User: What surface does this 64-residue minibinder cover? Its target is a putative pre-16S rRNA nuclease from Verrucomicrobiota.

Target sequence: MSTRVIALDFGEARIGVAGSDDLGLLAHPVETVASQPRKEALERIGGIAAARKADVVVIGLPVRADGEEGTAAEKVRQFAAALEKHLPAGAVVVFQDEFRSTVEAASMLRASGKRARHHRPIIDQAAAVVILQDYLNTRQPLPLDGCGDGF

Starting binder: QPEPDFYFEIYLRQAKEYFEKGNPSKEEKEIYLNSFLLYIRVKFGKEVEKREKEYRREFYREFQ

Folding the sequences together gives this model.
């Protein structure tokens, strides 16, 4: 049985959602969910997880450059604890470290798209796609002739 | 660090496996390609823009 995964890029205003294919190989954007009101956000994410039959919900956990967790990570952990009550039975939450450089890169892409106009709407879920695809890639063997960066 | 082409090779293997077994529509395949291009753009910044057209062309050659 292949593992179905969604990923969340939690923010205080918006939550980016990405999902995997049925085989758990490729990430794609799904939806941006307003973070407030919190009950509605939790219910919507739980509904997305149920509709997609997610076995795992990956949530980006912001890590400072020094490796310390700050207030942003606490808010993510509090959100995750509340979300667990809204997930389908058997689904688990996993945290994926999200460095500030990744968040900054995604934010720069959104700003660039706004200035250029006519940009695709999927940029809003860019961080969630990255979180998910990194997670999926860590669960697959690397090619033999890869860079050797392995984990 | 891996280079963009290394990630594209991984992506092509994953896409080949999923497309053969999942049989997605042409529109769904495009969504996955755009998701990969978004992923690589976040990882490597604007210098990868030169390669996006090549990755699209190679993708269409492989799966069309």
């Amino acid at each position: 049985m292949s593992t179905r995964v969604i990923a969340l890029d939690f923010g205080e205003a918006r939550i980016g959602v990405a999902g995997s294919d049925d085989l758990g190989l490729l990430a794609h954007p799904v939806e941006t969910v307003a973070s407030q009101p919190r009950k509605e956000a939790l219910e919507r994410i739980g509904g997305i997880a149920a509709a997609r039959k997610a076995d795992v919900v990956v949530i980006g956990l912001p890590v400072r450059a020094d490796g310390e967790e700050g207030t942003a990570a606490e808010k993510v952990r509090q959100f995750a604890a509340a979300l667990e009550k809204h997930l389908p039975a058997g689904a688990v939450v996993v945290f994926q470290d999200e460095f500030r450089s990744t968040v900054e890169a995604a934010s720069m892409l959104r700003a660039s798209g706004k200035r250029a106009r006519h940009h695709r709407p999927i940029i809003d879920q860019a961080a969630a796609v990255v979180i998910l695809q990194d997670y999926l890639n860590t669960r697959q063997p690397l090619p033999l002739d890869g860079c050797g960066d392995g984990f | 660090q891996p280079e963009p082409d290394f990630y594209f090779e991984i992506y092509l293997r994953q896409a080949k496996e999923y497309f053969e077994k999942g049989n997605p529509s042409k529109e769904e395949k495009e969504i996955y390609l755009n998701s990969f291009l978004l992923y690589i753009r976040v990882k490597f910044g604007k210098e990868v823009e030169k390669r996006e057209k090549e990755y699209r062309r190679e993708f269409y050659r492989e799966f069309q």

Reply: It covers a loop and strand running from target Asp21 to His28, and a helical face that includes Leu109, Ala126, Val130 and Asp134. The binder's first two helices make the contacts. All structures here are computed, and so is every verdict on binding; nothing is measured.

User: The first trial is Tyr18Ala, in the binder's first helix, where the tyrosine rests against target Asp21 and Leu23. Is the prediction a gain, a loss or neutral?

Reply: A gain. Ala18 keeps Asp21 and trades Leu23 for Leu26, while binder Gln14 loses Leu26 and Glu17 loses Leu25. A small side chain may let the helix settle more comfortably against the loop. This becomes the working design.

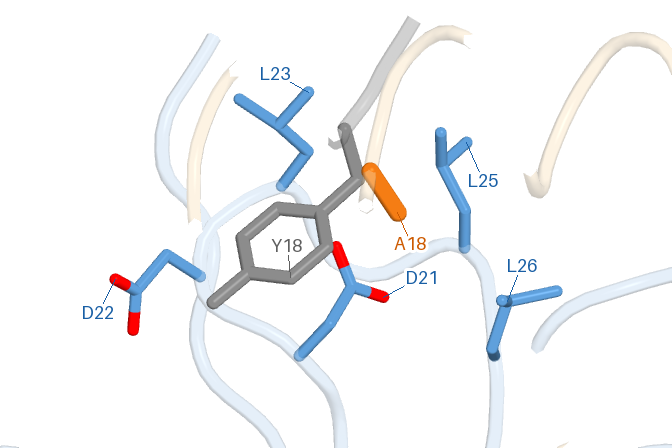
Tyr18Ala beside target Asp21, Leu23 and Leu26, with the old side chain gray, the new one orange and the target's residues blue. Each close-up shows one of several predicted models, with close polar atoms joined by dashes; the text follows the consensus of the predictions, so the two can differ.

User: Imagine adding Gln14Arg and Ala18Tyr. Binder Gln14 touches target Leu25, and Ala18 touches Asp21 and Leu26. How does predicted affinity compare?

Reply: It is lower. Arg14 touches Leu25 and Leu26 and hydrogen-bonds to Asn137 and the Gln140 backbone, while Tyr18 returns to Asp21 and Leu23. Undoing the earlier gain is a plausible cause, though arginine's own effect is not isolated.

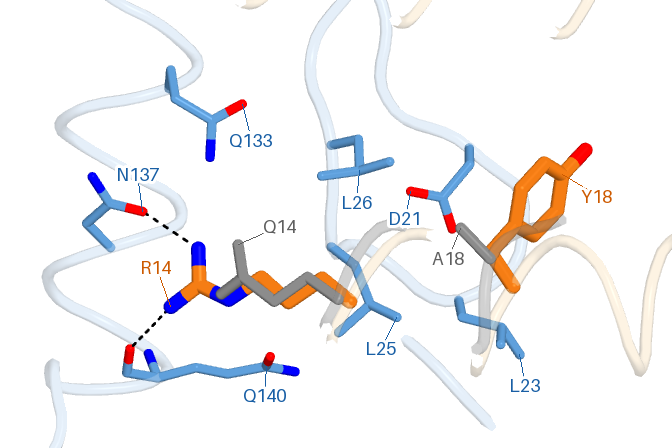
Gln14Arg and Ala18Tyr near target Asp21, Leu23, Leu25, Leu26, Asn137 and Gln140.

User: Arg51, in the binder's third helix, has no lasting contact with the target. Is Arg51Lys predicted to bind more strongly?

Reply: No, about as well. Lysine keeps the charge and also stays clear of the target, so the interface probably barely notices. The working design keeps arginine.

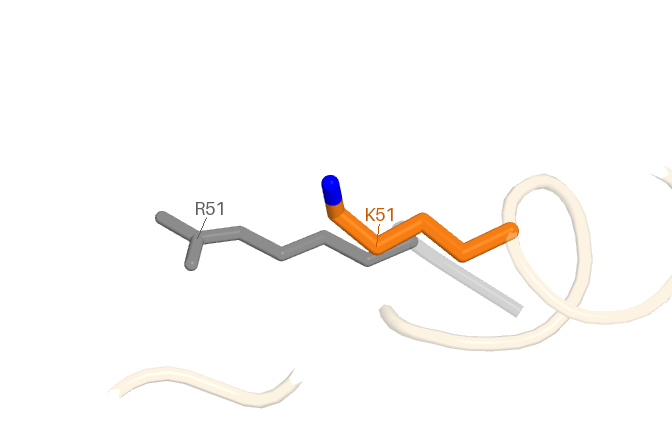
Arg51Lys, with no target residue close enough to draw.

User: Tyr32, in the binder's second helix, lies against target Asp21, Leu26, Ala27 and His28. Does Tyr32Gln help or hurt in the model?

Reply: Neither. Gln32 touches Leu26 and hydrogen-bonds to the Ala27 backbone, which may make up for the lost ring. Leu26 also meets binder Gln14 in place of Ala18. Tyrosine stays.

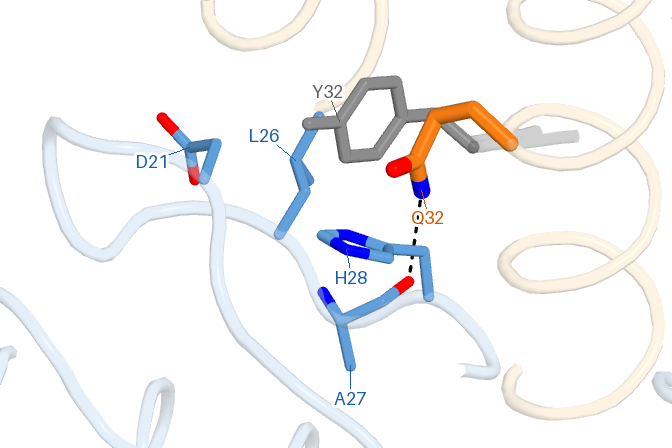
Tyr32Gln beside target Asp21, Leu26, Ala27 and His28.

User: Choose a predicted label for Tyr32Ile, replacing that same ring: beneficial, detrimental or neutral.

Reply: Detrimental. Ile32 reaches only Leu26. It covers less than tyrosine and its side chain cannot form glutamine's hydrogen bond, which likely leaves the loss uncompensated.

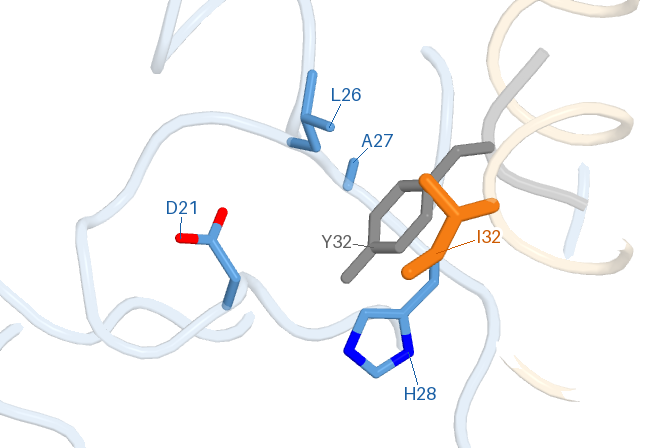
Tyr32Ile with target Asp21, Leu26, Ala27 and His28.

User: And Tyr32Asp, at the same patch: computed gain, loss or neutral?

Reply: A large loss, and the binder has no reliable predicted placement. I infer that a short, negative side chain is poorly suited to sit beside target Asp21 and the hydrophobic Leu26.

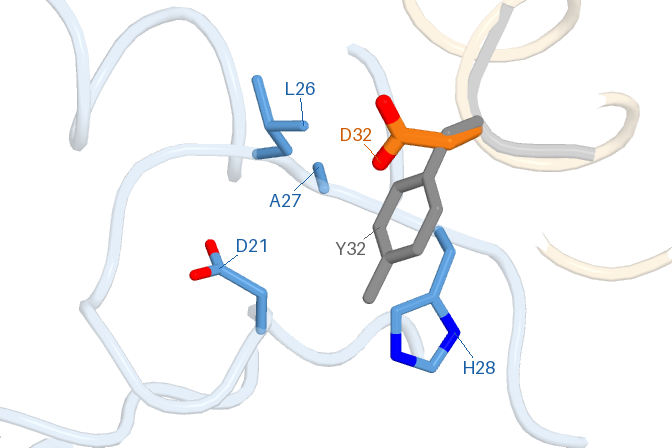
Tyr32Asp laid onto the earlier design's pose, near target Asp21, Leu26, Ala27 and His28.

User: Suppose the working design takes Phe19Glu and Leu38Ile. Binder Phe19 only grazes target Leu26, while Leu38, in the second helix, meets Leu109, Ala126 and Val130. What happens to predicted affinity?

Reply: It falls sharply. Glu19 makes no persistent contact, and Ile38 trades Val130 for Ile122. Binder Ser35 gains a hydrogen bond to the Ala27 backbone, but Ala18 loses both its partners. Phenylalanine may support the binder's fold, or isoleucine's branching may fit poorly; the pair cannot be separated.

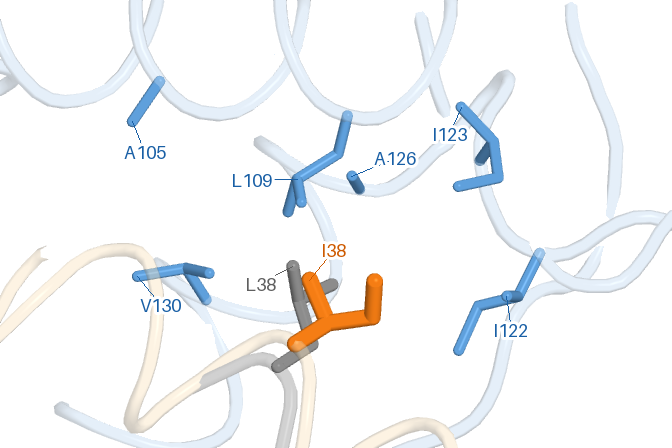
Leu38Ile among target Leu109, Ile122, Ala126 and Val130.

User: Next come Gln14Met and Tyr32Met, replacing the binder's contacts with target Leu25 and with the Asp21 to His28 patch. Is a stronger binder expected?

Reply: No, a weaker one. Met14 touches Leu25 and Leu26, but Met32 holds only Leu26, which Ala18 loses. The reduced coverage resembles that of Ile32 and may be responsible, though either substitution could contribute.

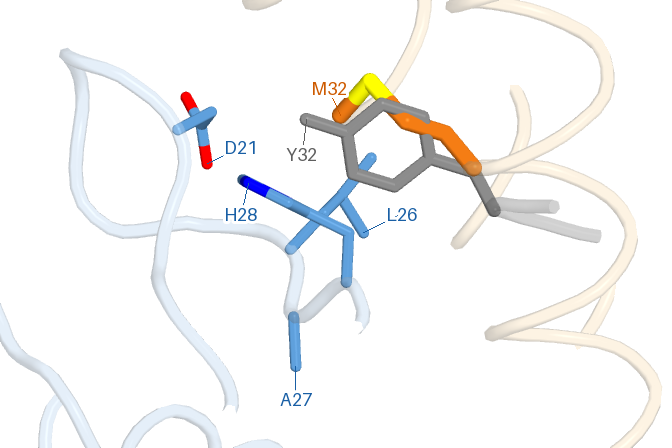
Tyr32Met beside target Asp21, Leu26, Ala27 and His28.

User: Does Tyr32Leu, alone at that patch, help or hurt predicted binding?

Reply: It hurts greatly. Leu32 keeps Leu26 and His28 but gives up Asp21 and Ala27, and Ala18 again loses Leu26. Hydrophobicity alone seems insufficient here, although the contacts do not explain why leucine fares worse than isoleucine.

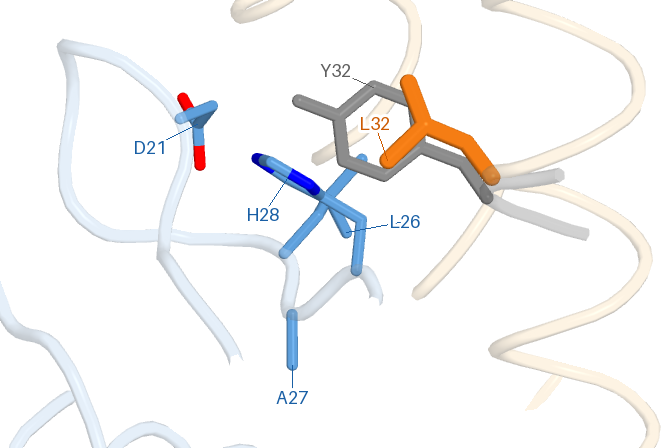
Tyr32Leu with target Asp21, Leu26, Ala27 and His28.

User: In the binder's first helix, Glu17 brushes target Leu23 and Leu25, and Phe19 brushes Leu26. Are Glu17Met and Phe19Trp together modelled as beneficial, detrimental or neutral?

Reply: Strongly detrimental. Met17 settles against Leu25 and Trp19 against Leu26, but binder Ala18 loses Leu26 and Lys21 loses Leu23. The added bulk may shift the helix on the loop, though neither substitution can be singled out.

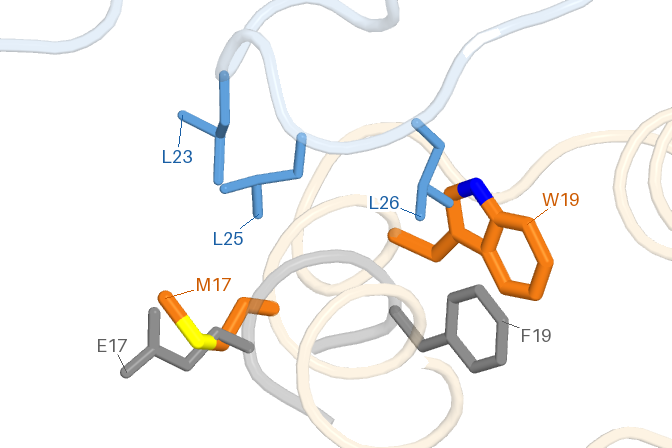
Glu17Met and Phe19Trp beside target Leu23, Leu25 and Leu26.

User: Take Tyr32Lys with Val42Ile. Tyr32 covers its usual patch, and Val42, further along the second helix, touches target Ala105 and Val130. Predicted gain, loss or neutral?

Reply: A large loss, with no trustworthy bound arrangement. Lysine removes the ring and isoleucine may crowd the target's helices, so either could be the cause.

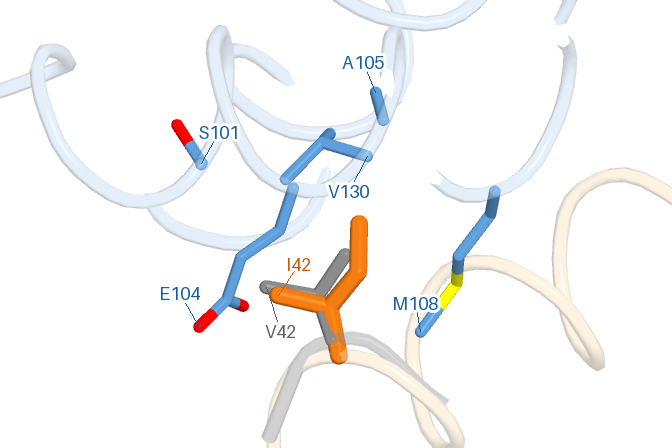
Val42Ile near target Ala105, Met108 and Val130.

User: Picture a version differing only by Tyr32Thr, again at target Asp21, Leu26, Ala27 and His28. How does its computed affinity compare?

Reply: It is lower. Thr32 hardly reaches even Leu26, so it is probably too short to span the patch. Binder Phe6 picks up Leu142, and Gln14 takes over Leu26 from Ala18, evidently without making up the difference.

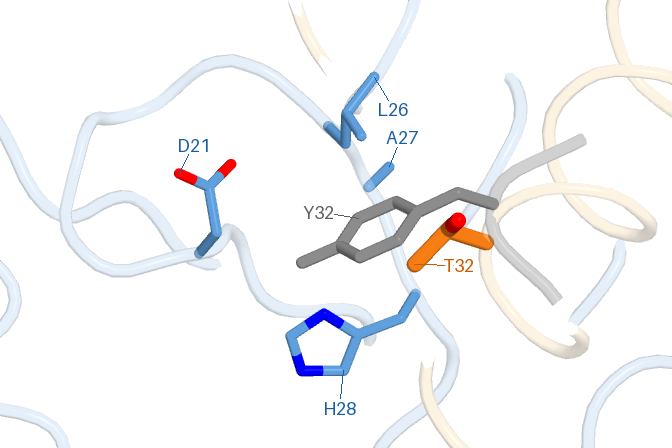
Tyr32Thr beside target Asp21, Leu26, Ala27 and His28.

User: Now Gln14Lys with Glu49Asp. Binder Gln14 touches target Leu25, and Glu49, in the third helix, has no regular partner on the target. Is this predicted to be stronger?

Reply: Yes, stronger. Lys14 keeps Leu25, adds Gln140 and hydrogen-bonds to Asn137, while Asp49 stays off the target. Lysine's long stem and polar tip make it the likelier contributor, but it is not tested alone, and arginine makes similar contacts in a pair that loses. Both substitutions join the working design.

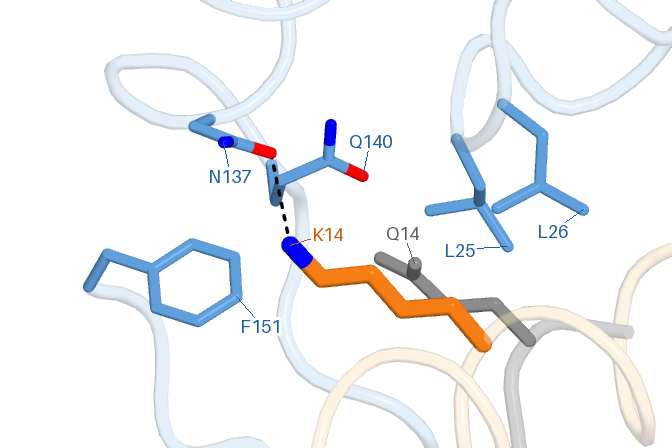
Gln14Lys near target Leu25, Asn137 and Gln140.

User: Binder Tyr39, in the second helix, lies against target Val130, Gln133 and Asp134, and hydrogen-bonds to Asp134 and Asn137. Is Tyr39Glu expected to help or hurt?

Reply: It hurts badly, and the model finds no dependable pose. Glutamate probably forfeits the ring's packing and the hydroxyl's hydrogen bonds while bringing a negative charge up to Asp134.

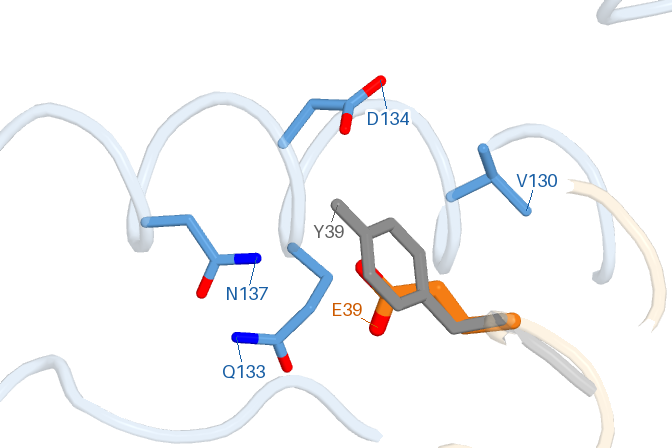
Tyr39Glu laid onto the earlier design's pose, near target Val130, Gln133, Asp134 and Asn137.

User: Binder Arg41 leans on target Leu109, and Tyr60, in the third helix, makes no sustained contact. Which predicted label fits Arg41Glu with Tyr60Trp: beneficial, detrimental or neutral?

Reply: Neutral. Glu41 still touches Leu109, and Trp60 stays away from the target. The contact at 41 likely depends on the side chain's carbon stem more than its charge. Neither substitution is kept.

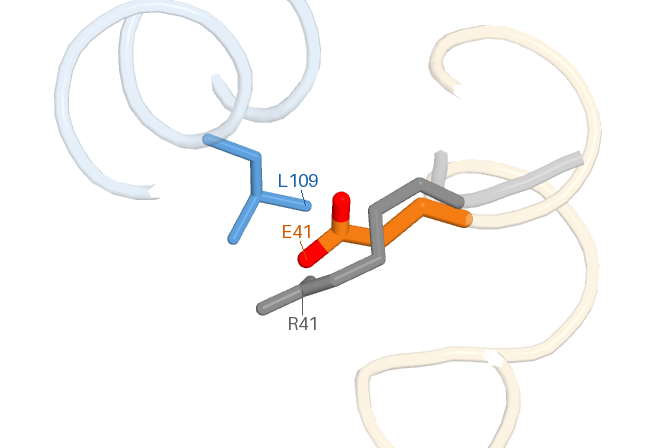
Arg41Glu beside target Leu109.

User: Consider Tyr32Arg with Arg56Pro. Tyr32 still covers the Asp21 to His28 patch, and Arg56, in the binder's third helix, just skims target Arg120. Gain, loss or neutral, as computed?

Reply: A large loss, with no credible placement. Arginine may be a poor stand-in for the ring, and proline tends to break helices, so the cause is unresolved.

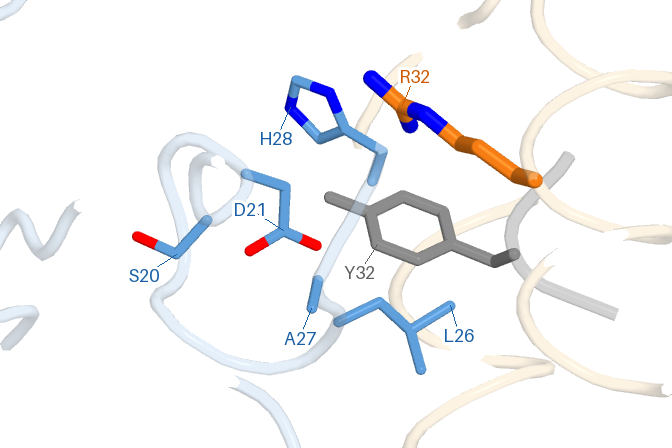
Tyr32Arg near target Ser20, Asp21, Leu26, Ala27 and His28.

User: Which design comes out best overall?

Reply: The one carrying Gln14Lys, Tyr18Ala and Glu49Asp. It is predicted to bind far better than the starting design, and its interface is modelled with confidence.

Its sequence: QPEPDFYFEIYLRKAKEAFEKGNPSKEEKEIYLNSFLLYIRVKFGKEVDKREKEYRREFYREFQ

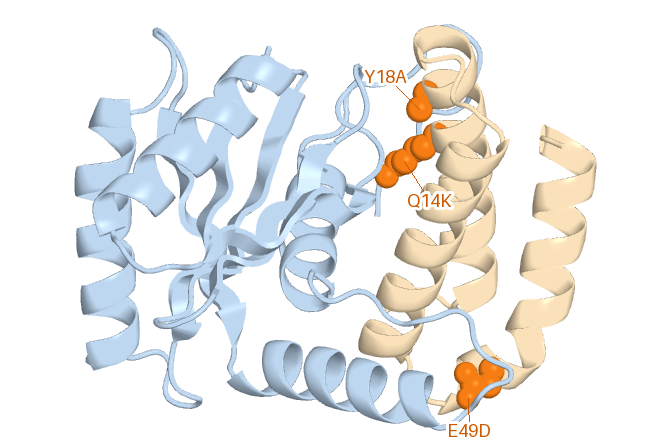
The whole final complex, with the target pale blue, the binder pale orange and the side chains that differ from the start as orange spheres.

User: So what does this target want from a binder?

Reply: Against the target's loop, the predictions favor small alanine over tyrosine at binder position 18. At 14 they favor lysine reaching Asn137 and Gln140, at least in company with Asp49. At 32 they favor tyrosine spanning Asp21, Leu26, Ala27 and His28, and only glutamine, with its bond to the target's backbone, matches it among the replacements tried.

On the helical face, they favor Tyr39, which combines packing with hydrogen bonds to Asp134 and Asn137. The best design also keeps hydrophobic Leu38 and Val42 against the target's helices, and a salt bridge from Lys43 to Asp134, though none of these is tested alone. Binder positions 41, 49, 51 and 60 appear tolerant of the substitutions tried.

The predictions argue against acidic side chains at 32 or 39, and against aliphatic ones or threonine at 32. Changes at 19, 38 or 42, lysine or arginine at 32, and proline at 56 also call for caution, although their predicted losses come only from paired substitutions.